Substitutions in a minibinder against a ketosteroid isomerase-like protein

The target is a ketosteroid isomerase-like protein from Paraburkholderia.

Target sequence: MEQKIREMLSAIDRQDMSAFGKFLADDARFVFGNGEAIHGRESIVSVVTSVLQSLTSIAHTAQRFWSLDGVAICEGRVLYVDGLRQKLDAPFVDVLDINAHGLITDYRVYVDASQLNRPQ

Starting binder sequence: MSEFERKLEELVEEYERKYKGKASLKEYAEIYRQMLELAKEFGEDSDEDRELVRQYASRIVREFLRAQQ

Predicted starting complex, target first:
């Protein structure tokens, strides 16, 4: 479980979206913060790819893991670097539902971006 | 300013007016895709053009991330 999540986060950090997509069930659901769910592996990969491409880089530092009854939780820090090389280093929590085949069926991402100042 | 840069500026201004910093994940992804299409239509779709696209996207990405709270 822990190694699977570390490998998925590494794929995201490398922007290897083919590798990322292989962690998802065909009918997976993805939620970022308070946003509406994105349904389906292909839609999730497409939307996440666009967001990551709009950044100079992303890097996860996974710190703690829990799993119970097909649910896994990872918490740590994420560093976003935008196209003007401005940095946001923020805490994150991923909540993952994983089916009997080891595929993610529900992927929820919570990032505390409250420390960002609004642009002038 | 090039026509490519003018189109990017117009698109960012339209995004800010329409969504007021509260775009959904799908809406943000779509605007980025449109910026890449501008690089193909009005630029040369070079690495330099794509870097410029990311620079323009940076004006709205922080508001987008904050809006997901």
């Amino acid at each position: 479980m822990e190694q699977k999540i570390r490998e998925m986060l590494s794929a995201i950090d490398r922007q290897d979206m083919s590798a990322f997509g292989k962690f998802l069930a065909d009918d997976a659901r993805f939620v970022f913060g308070n946003g509406e769910a994105i349904h389906g592996r292909e839609s999730i990969v497409s939307v996440v790819t666009s967001v990551l491409q709009s950044l100079t880089s992303i890097a996860h530092t996974a710190q703690r893991f829990w799993s119970l009854d097909g649910v896994a939780i990872c918490e740590g820090r994420v560093l976003y670097v935008d196209g003007l090389r401005q940095k946001l280093d923020a805490p994150f929590v991923d909540v993952l539902d994983i089916n009997a085949h080891g595929l993610i069926t529900d992927y929820r991402v919570y990032v505390d971006a409250s420390q960002l100042n609004r642009p002038q | 300013m090039s026509e490519f840069e003018r189109k990017l500026e117009e698109l960012v201004e339209e995004y800010e007016r329409k969504y007021k910093g509260k775009a959904s994940l799908k809406e943000y992804a779509e605007i980025y895709r449109q910026m890449l299409e501008l690089a193909k239509e009005f630029g040369e779709d070079s690495d330099e053009d794509r870097e410029l696209v990311r620079q323009y996207a940076s004006r709205i990405v922080r508001e987008f991330l904050r809006a997901q709270q």

Structures and outcomes here are computed, so every change in binding is predicted rather than measured.

1. Lys26Leu in helix 2 and Arg54Glu in helix 3 give a large predicted loss against the starting design, which remains the parent (the best design so far). Leu26 rests on target Ile38, as the lysine does. Binder position 54 trades packing on target Ser54 for a hydrogen bond to target Thr56, and the salt bridge from binder Glu51 to target Arg85 disappears. The charge reversal may be costly, but the two substitutions cannot be judged separately.

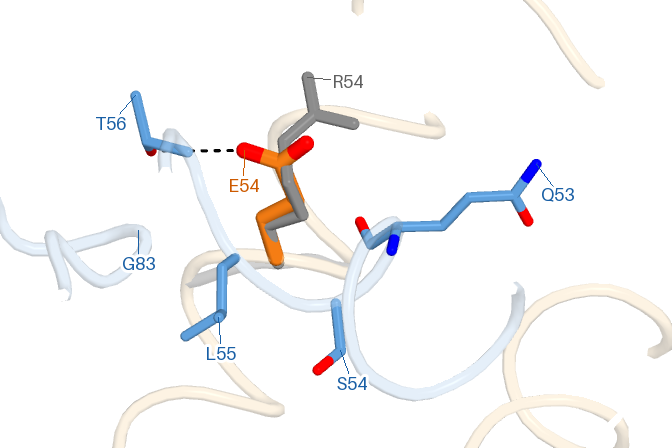
Arg54Glu near target Ser54, Thr56 and Gly83, with the old side chain in gray, the new one in orange and target residues in blue. The close-ups each come from a single predicted structure, whose polar contacts are dashed; the text goes by what most predictions agree on, which may be fewer bonds.

2. Arg54Lys with Gln69Glu is predicted to bind worse and is dropped. Lys54 keeps the positive charge but only grazes the target. At the binder's C-terminus, Gln69 hydrogen bonds to target Asn34 and the backbone of Val111 and Ala113. Glu69 bonds to the backbone of target Ser114 instead and brings a negative charge near target Asp112, which probably repels it.

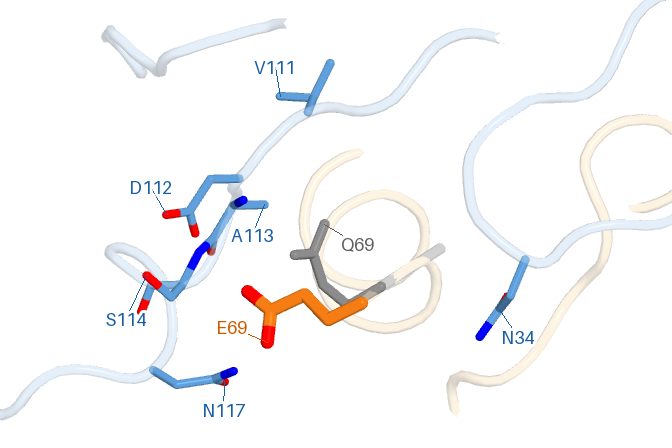
Gln69Glu with target Asn34 and Val111 to Ser114.

3. Lys26Ile with Glu63Asp is predicted to be harmless, scoring about level with the parent, which is kept. Ile26 preserves the contact with target Ile38, while the shorter Asp63 in helix 3 no longer reaches target Pro119. Neither the lysine's charge nor the proline contact appears essential.

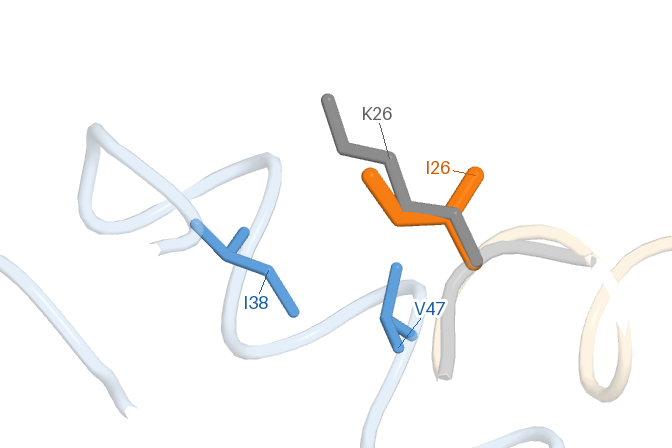
Lys26Ile beside target Ile38 and Val47.

4. Gln55Leu and Arg62His, both in helix 3, are predicted to weaken binding and are not kept. Leu55 still lies against target Leu84. His62 stays near target Gln86 and Leu116, but the arginine's salt bridge to target Asp82 becomes a hydrogen bond, and binder Glu51 loses its bridge too. A mostly neutral histidine is plausibly a poorer partner for aspartate.

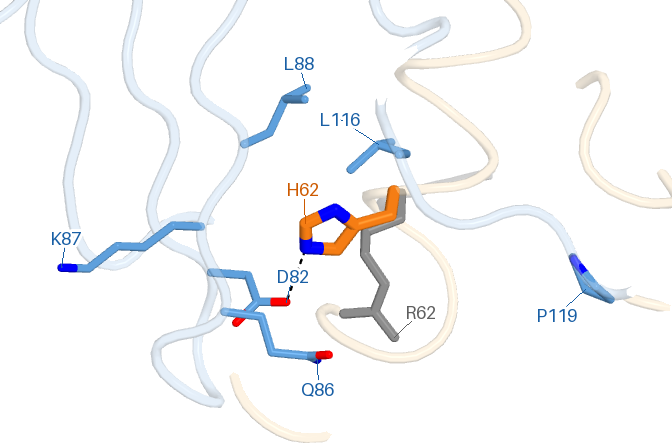
Arg62His with target Asp82, Gln86 and Leu116.

5. The variant with Arg62Tyr and Arg66Thr scores below the parent and is set aside. Tyr62 lies along target Leu116 to Arg118 and bonds to the Leu116 backbone, but forms no salt bridge with target Asp82. One helical turn on, Thr66 loses the arginine's bond to that same backbone. The new aromatic packing apparently cannot replace what the two arginines supply.

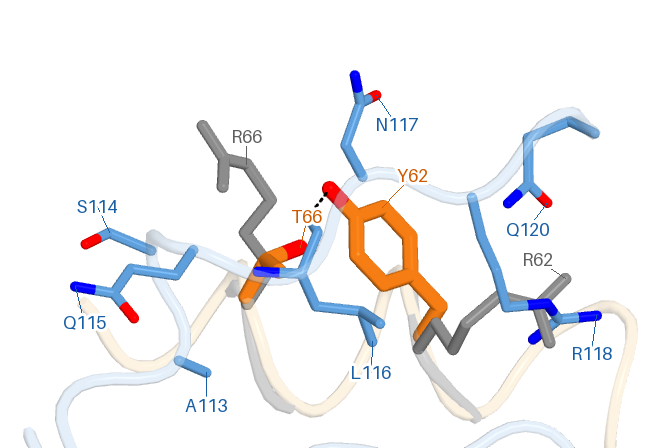
Arg62Tyr and Arg66Thr with target Ala113, Leu116, Asn117 and Arg118.

6. Ala29Tyr with Gln68Trp is predicted to bind far worse, so the parent stands. In helix 2, Tyr29 extends the alanine's contact with target Val47 to Ser46 and Ser50. At the end of helix 3, Trp68 covers target Phe32 to Gly35, but binder positions 68 and 69 both lose their backbone hydrogen bonds to target Asn34. The bulky rings may prevent the close approach those bonds need.

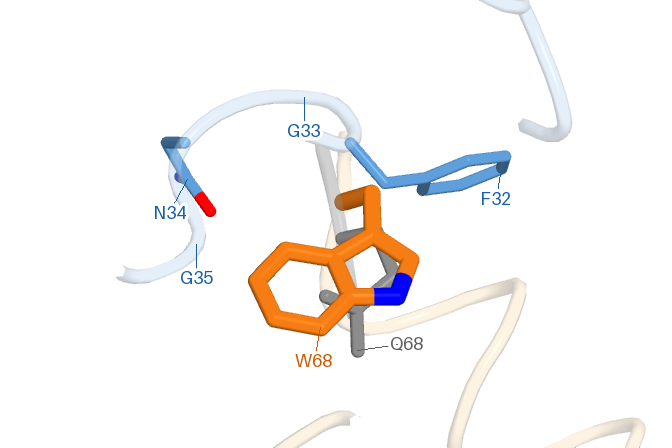
Gln68Trp against target Phe32, Gly33, Asn34 and Gly35.

7. Glu63Arg and Leu65Glu bring a large predicted loss and are discarded. The variant cannot be placed reliably on the target, so its contacts are unknown. In the parent, Glu63 touches target Pro119, and Leu65 in helix 3 sits against target Phe32 and Tyr80. Burying a carboxylate beside those rings would be unfavorable, which makes Glu65 the likelier cause.

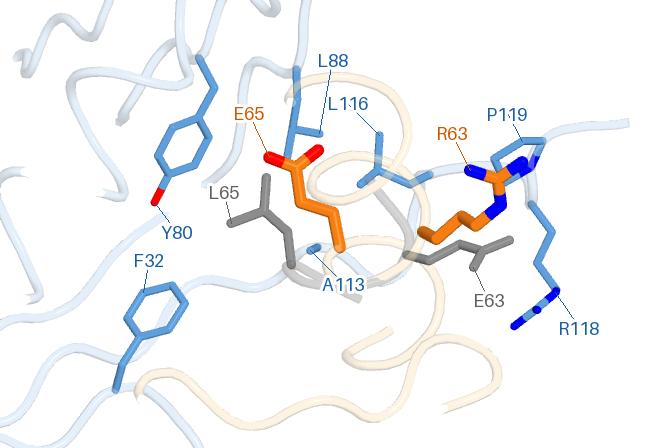
Leu65Glu and Glu63Arg laid onto the parent's pose, with target Phe32, Tyr80 and Pro119.

8. Ala29Asn with Arg54Asn scores far below the parent and is not carried forward. No dependable binding arrangement emerges. Judging from the parent, Asn29 would put a polar amide against the nonpolar target Val47, and Asn54 would lack the long chain that lies on target Ser54. Either could contribute.

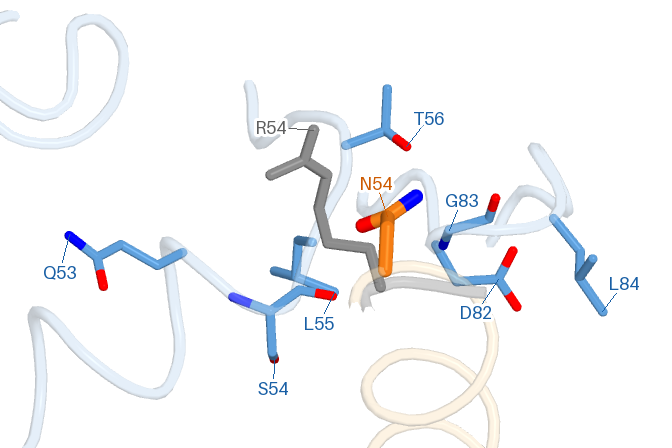
Arg54Asn overlaid on the parent's pose, near target Ser54, Asp82 and Gly83.

9. Arg54Gln and Val61Ala are together predicted to be very harmful, and the parent is retained. Gln54 contacts target Gly83 in place of target Ser54. In the middle of helix 3, Ala61 gives up the valine's light touch on target Ser54, Leu55 and Asp82. Binder Ser58 gains a hydrogen bond to target Asp82, but binder Leu65 leaves target Tyr80, suggesting that the helix sits differently.

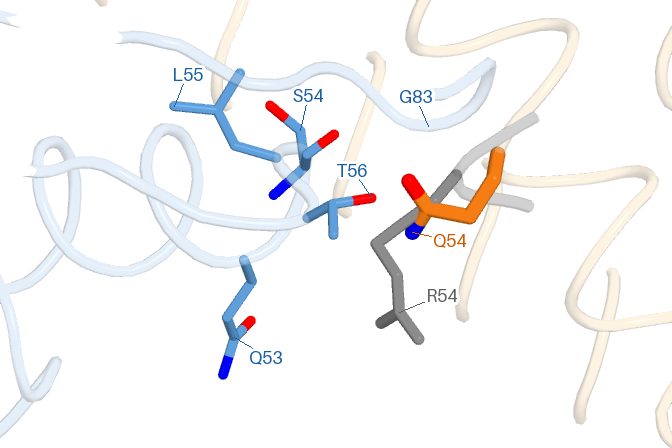
Arg54Gln with target Gln53 to Thr56 and Gly83.

10. Lys26Tyr with Gln55Asn is predicted to weaken binding greatly and is rejected. Tyr26 keeps the contact with target Ile38 and adds target Val47, while Asn55 touches target Leu84 as the glutamine does. These contacts do not explain the loss.

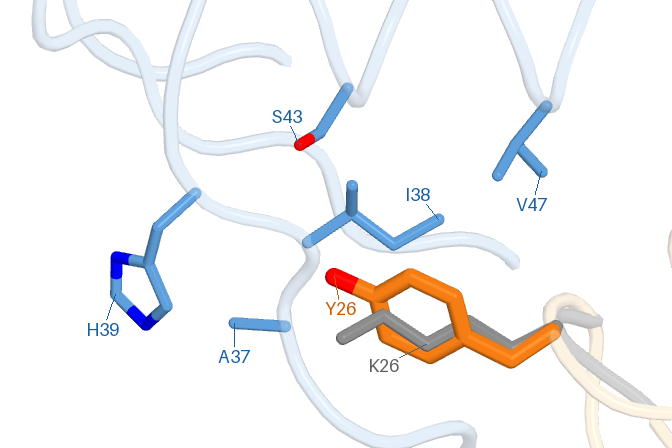
Lys26Tyr near target Ile38, Ser43 and Val47.

11. Arg62Asn and Gln69Lys produce a large predicted loss, leaving the parent unchanged. The short, neutral Asn62 only brushes target Asp82 and Leu116. Lys69 rests on target Ser114 without the glutamine's hydrogen bonds, and binder Gln68 loses its backbone bond to target Asn34. Removing polar anchors at two sites probably accounts for the result.

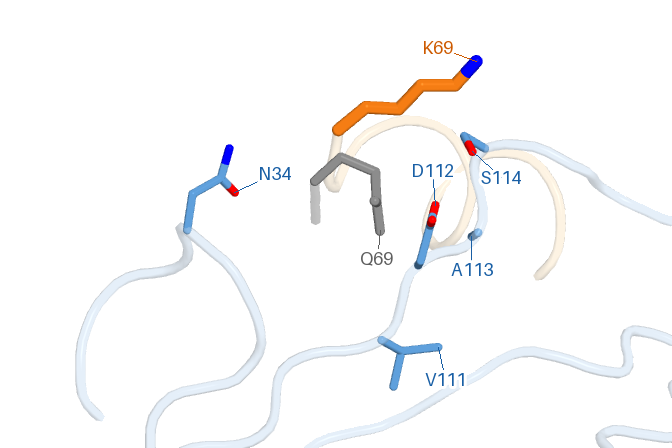
Gln69Lys with target Asn34, Asp112, Ala113 and Ser114.

12. With Tyr32Gly and Leu65Asp, the binder is predicted to bind far worse, and neither is kept. Its position on the target is uncertain. Glycine removes the ring that lies on target Ser50, Gln53 and Ser54, along with a bond to the Gln53 backbone, and may destabilize helix 2. Asp65 would again bring a charge to target Phe32 and Tyr80.

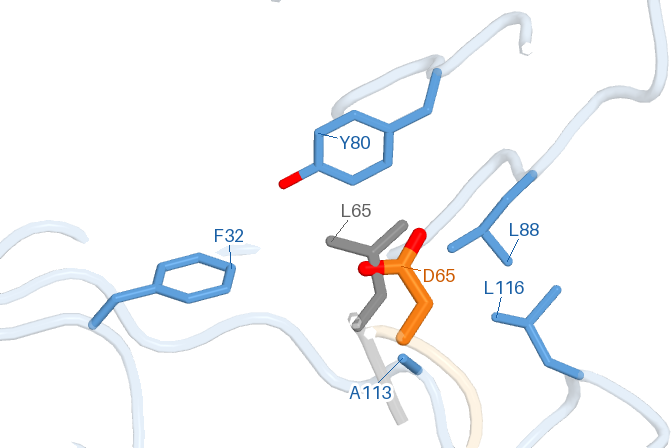
Leu65Asp placed on the parent's pose, with target Phe32, Tyr80 and Leu116.

13. Arg54Glu with Ser58Thr scores far below the parent and is dropped. The modelled complex is too uncertain to give contacts. In the parent, Ser58 in helix 3 fits against target Asp82, Gly83 and Leu84. A branched threonine might crowd that turn, and Glu54 repeats the charge reversal of variant 1.

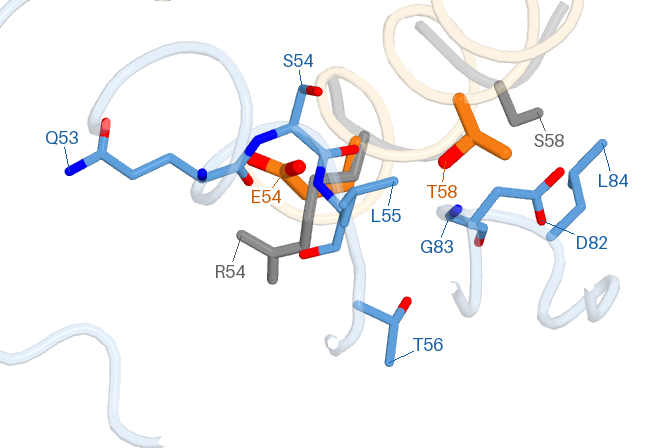
Arg54Glu and Ser58Thr laid onto the parent's pose, with target Ser54, Asp82, Gly83 and Leu84.

14. Leu36Asn and Arg54Ser are predicted to weaken binding sharply, so the parent stays. Asn36 in helix 2 loses the leucine's marginal contact with target Gln53, and the new serine touches target Gly83 instead of target Ser54. As in variant 9, binder Ser58 bonds to target Asp82 while binder Leu65 leaves target Tyr80. Binder Gln68 also loses its bond to target Asn34. The shared pattern suggests that Arg54 helps seat helix 3.

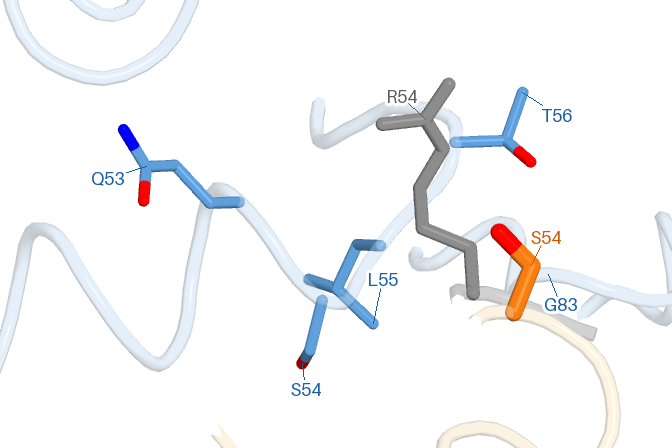
Arg54Ser near target Gln53 to Thr56 and Gly83.

15. Leu65Phe with Arg66His gives a predicted loss and is not adopted. Phe65 keeps target Phe32 and Tyr80 and also reaches target Leu55 and Leu116. His66 touches target Asn117 but lacks the arginine's bond to the backbone of target Leu116. That missing bond may outweigh the added packing, or the ring may fit less well than leucine.

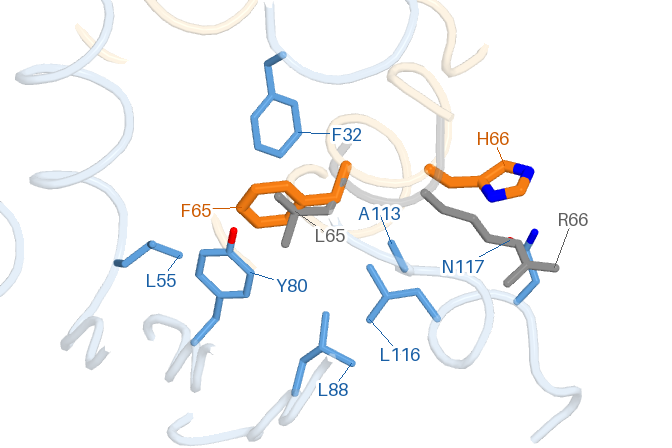
Leu65Phe and Arg66His with target Phe32, Leu55, Tyr80, Leu116 and Asn117.

16. Phe64Met with Gln68Asn gives a predicted gain and becomes the parent. Neither side chain at position 64 in helix 3 touches the target steadily. Asn68 keeps the glutamine's packing on target Phe32, adds target Gly33, and hydrogen bonds to the backbone of both Phe32 and Asn34. The shorter amide may suit this stretch better, though an indirect effect of Met64 is possible. The gain comes despite binder Glu51 losing its bridge to target Arg85 and binder Gln69 its bond to target Asn34.

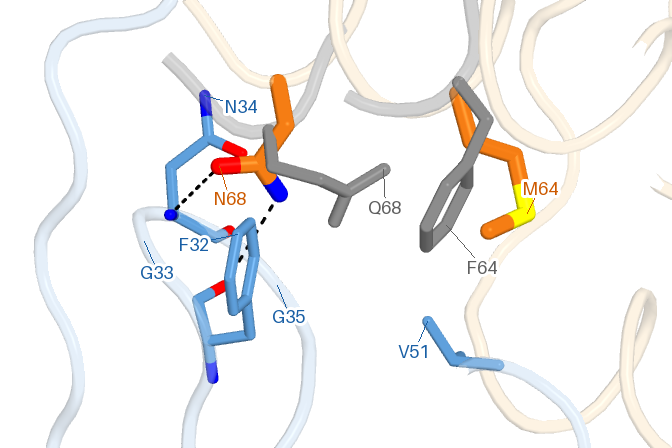
Gln68Asn and Phe64Met with target Phe32 to Gly35 and Val51.

17. Leu25Phe and Val61Phe, added to the new parent, are predicted to strengthen binding and are kept. In helix 2, Phe25 retains the leucine's contacts with target Phe30, Phe32 and Val47 and extends to Val48 and Val51. Where Val61 only skims target Ser54, Phe61 settles against target Leu55 and Tyr80. Binder Met64 now meets target Phe32 and binder Arg33 meets target Ser50, while binder Arg62 leaves target Gln86. The rings probably fill spare hydrophobic space, although neither is tested alone.

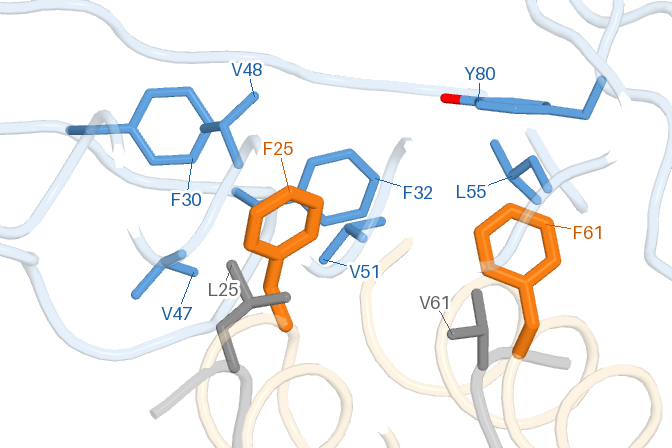
Leu25Phe and Val61Phe with target Phe30, Phe32, Val47, Val48, Val51, Leu55 and Tyr80.

Variant 17 is the best design overall. It carries Leu25Phe, Val61Phe, Phe64Met and Gln68Asn, has a confidently modelled interface, and is predicted to bind far better than the start.

Final binder sequence: MSEFERKLEELVEEYERKYKGKASFKEYAEIYRQMLELAKEFGEDSDEDRELVRQYASRIFREMLRANQ

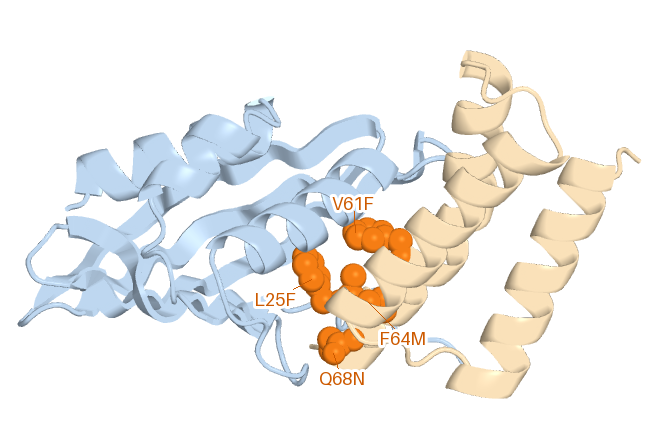
The final complex, with the target in pale blue, the binder in pale orange and the side chains that differ from the start as orange spheres.

The predictions favor a binder that covers the target's hydrophobic surface at Phe30, Phe32, Val47, Val51, Leu55 and Tyr80. Aromatic rings at binder positions 25 and 61 do this, supported by Met64 and Leu65, while Tyr28, a small Ala29 and Tyr32 lie along the target helix from Val47 to Ser54.

Around that core, the predictions favor specific polar side chains on the binder: Arg62 to pair with target Asp82, Arg66 to reach target Leu116 and Asn117, and neutral amides at 68 and 69. Asn68 shows only packing on target Phe32 in the final model, so its hydrogen bonds are uncertain, whereas Gln69 bonds to target Asn34, Ala113 and Ser114. Binder Arg54 also seems worth keeping, since every variant replacing it scores lower, least so with lysine, though each has a second substitution. The contacts of binder Glu51 and Glu63 appear dispensable.

With the caution that all substitutions come in pairs, the predictions argue against acidic residues at binder positions 54, 65 and 69, against giving up the Arg62 salt bridge, and against assuming that a larger side chain helps. Variants with rings at 26, 29, 62, 65 or 68 make new contacts yet score lower, and added bulk is favored only in the pair at 25 and 61, facing the target's hydrophobic surface.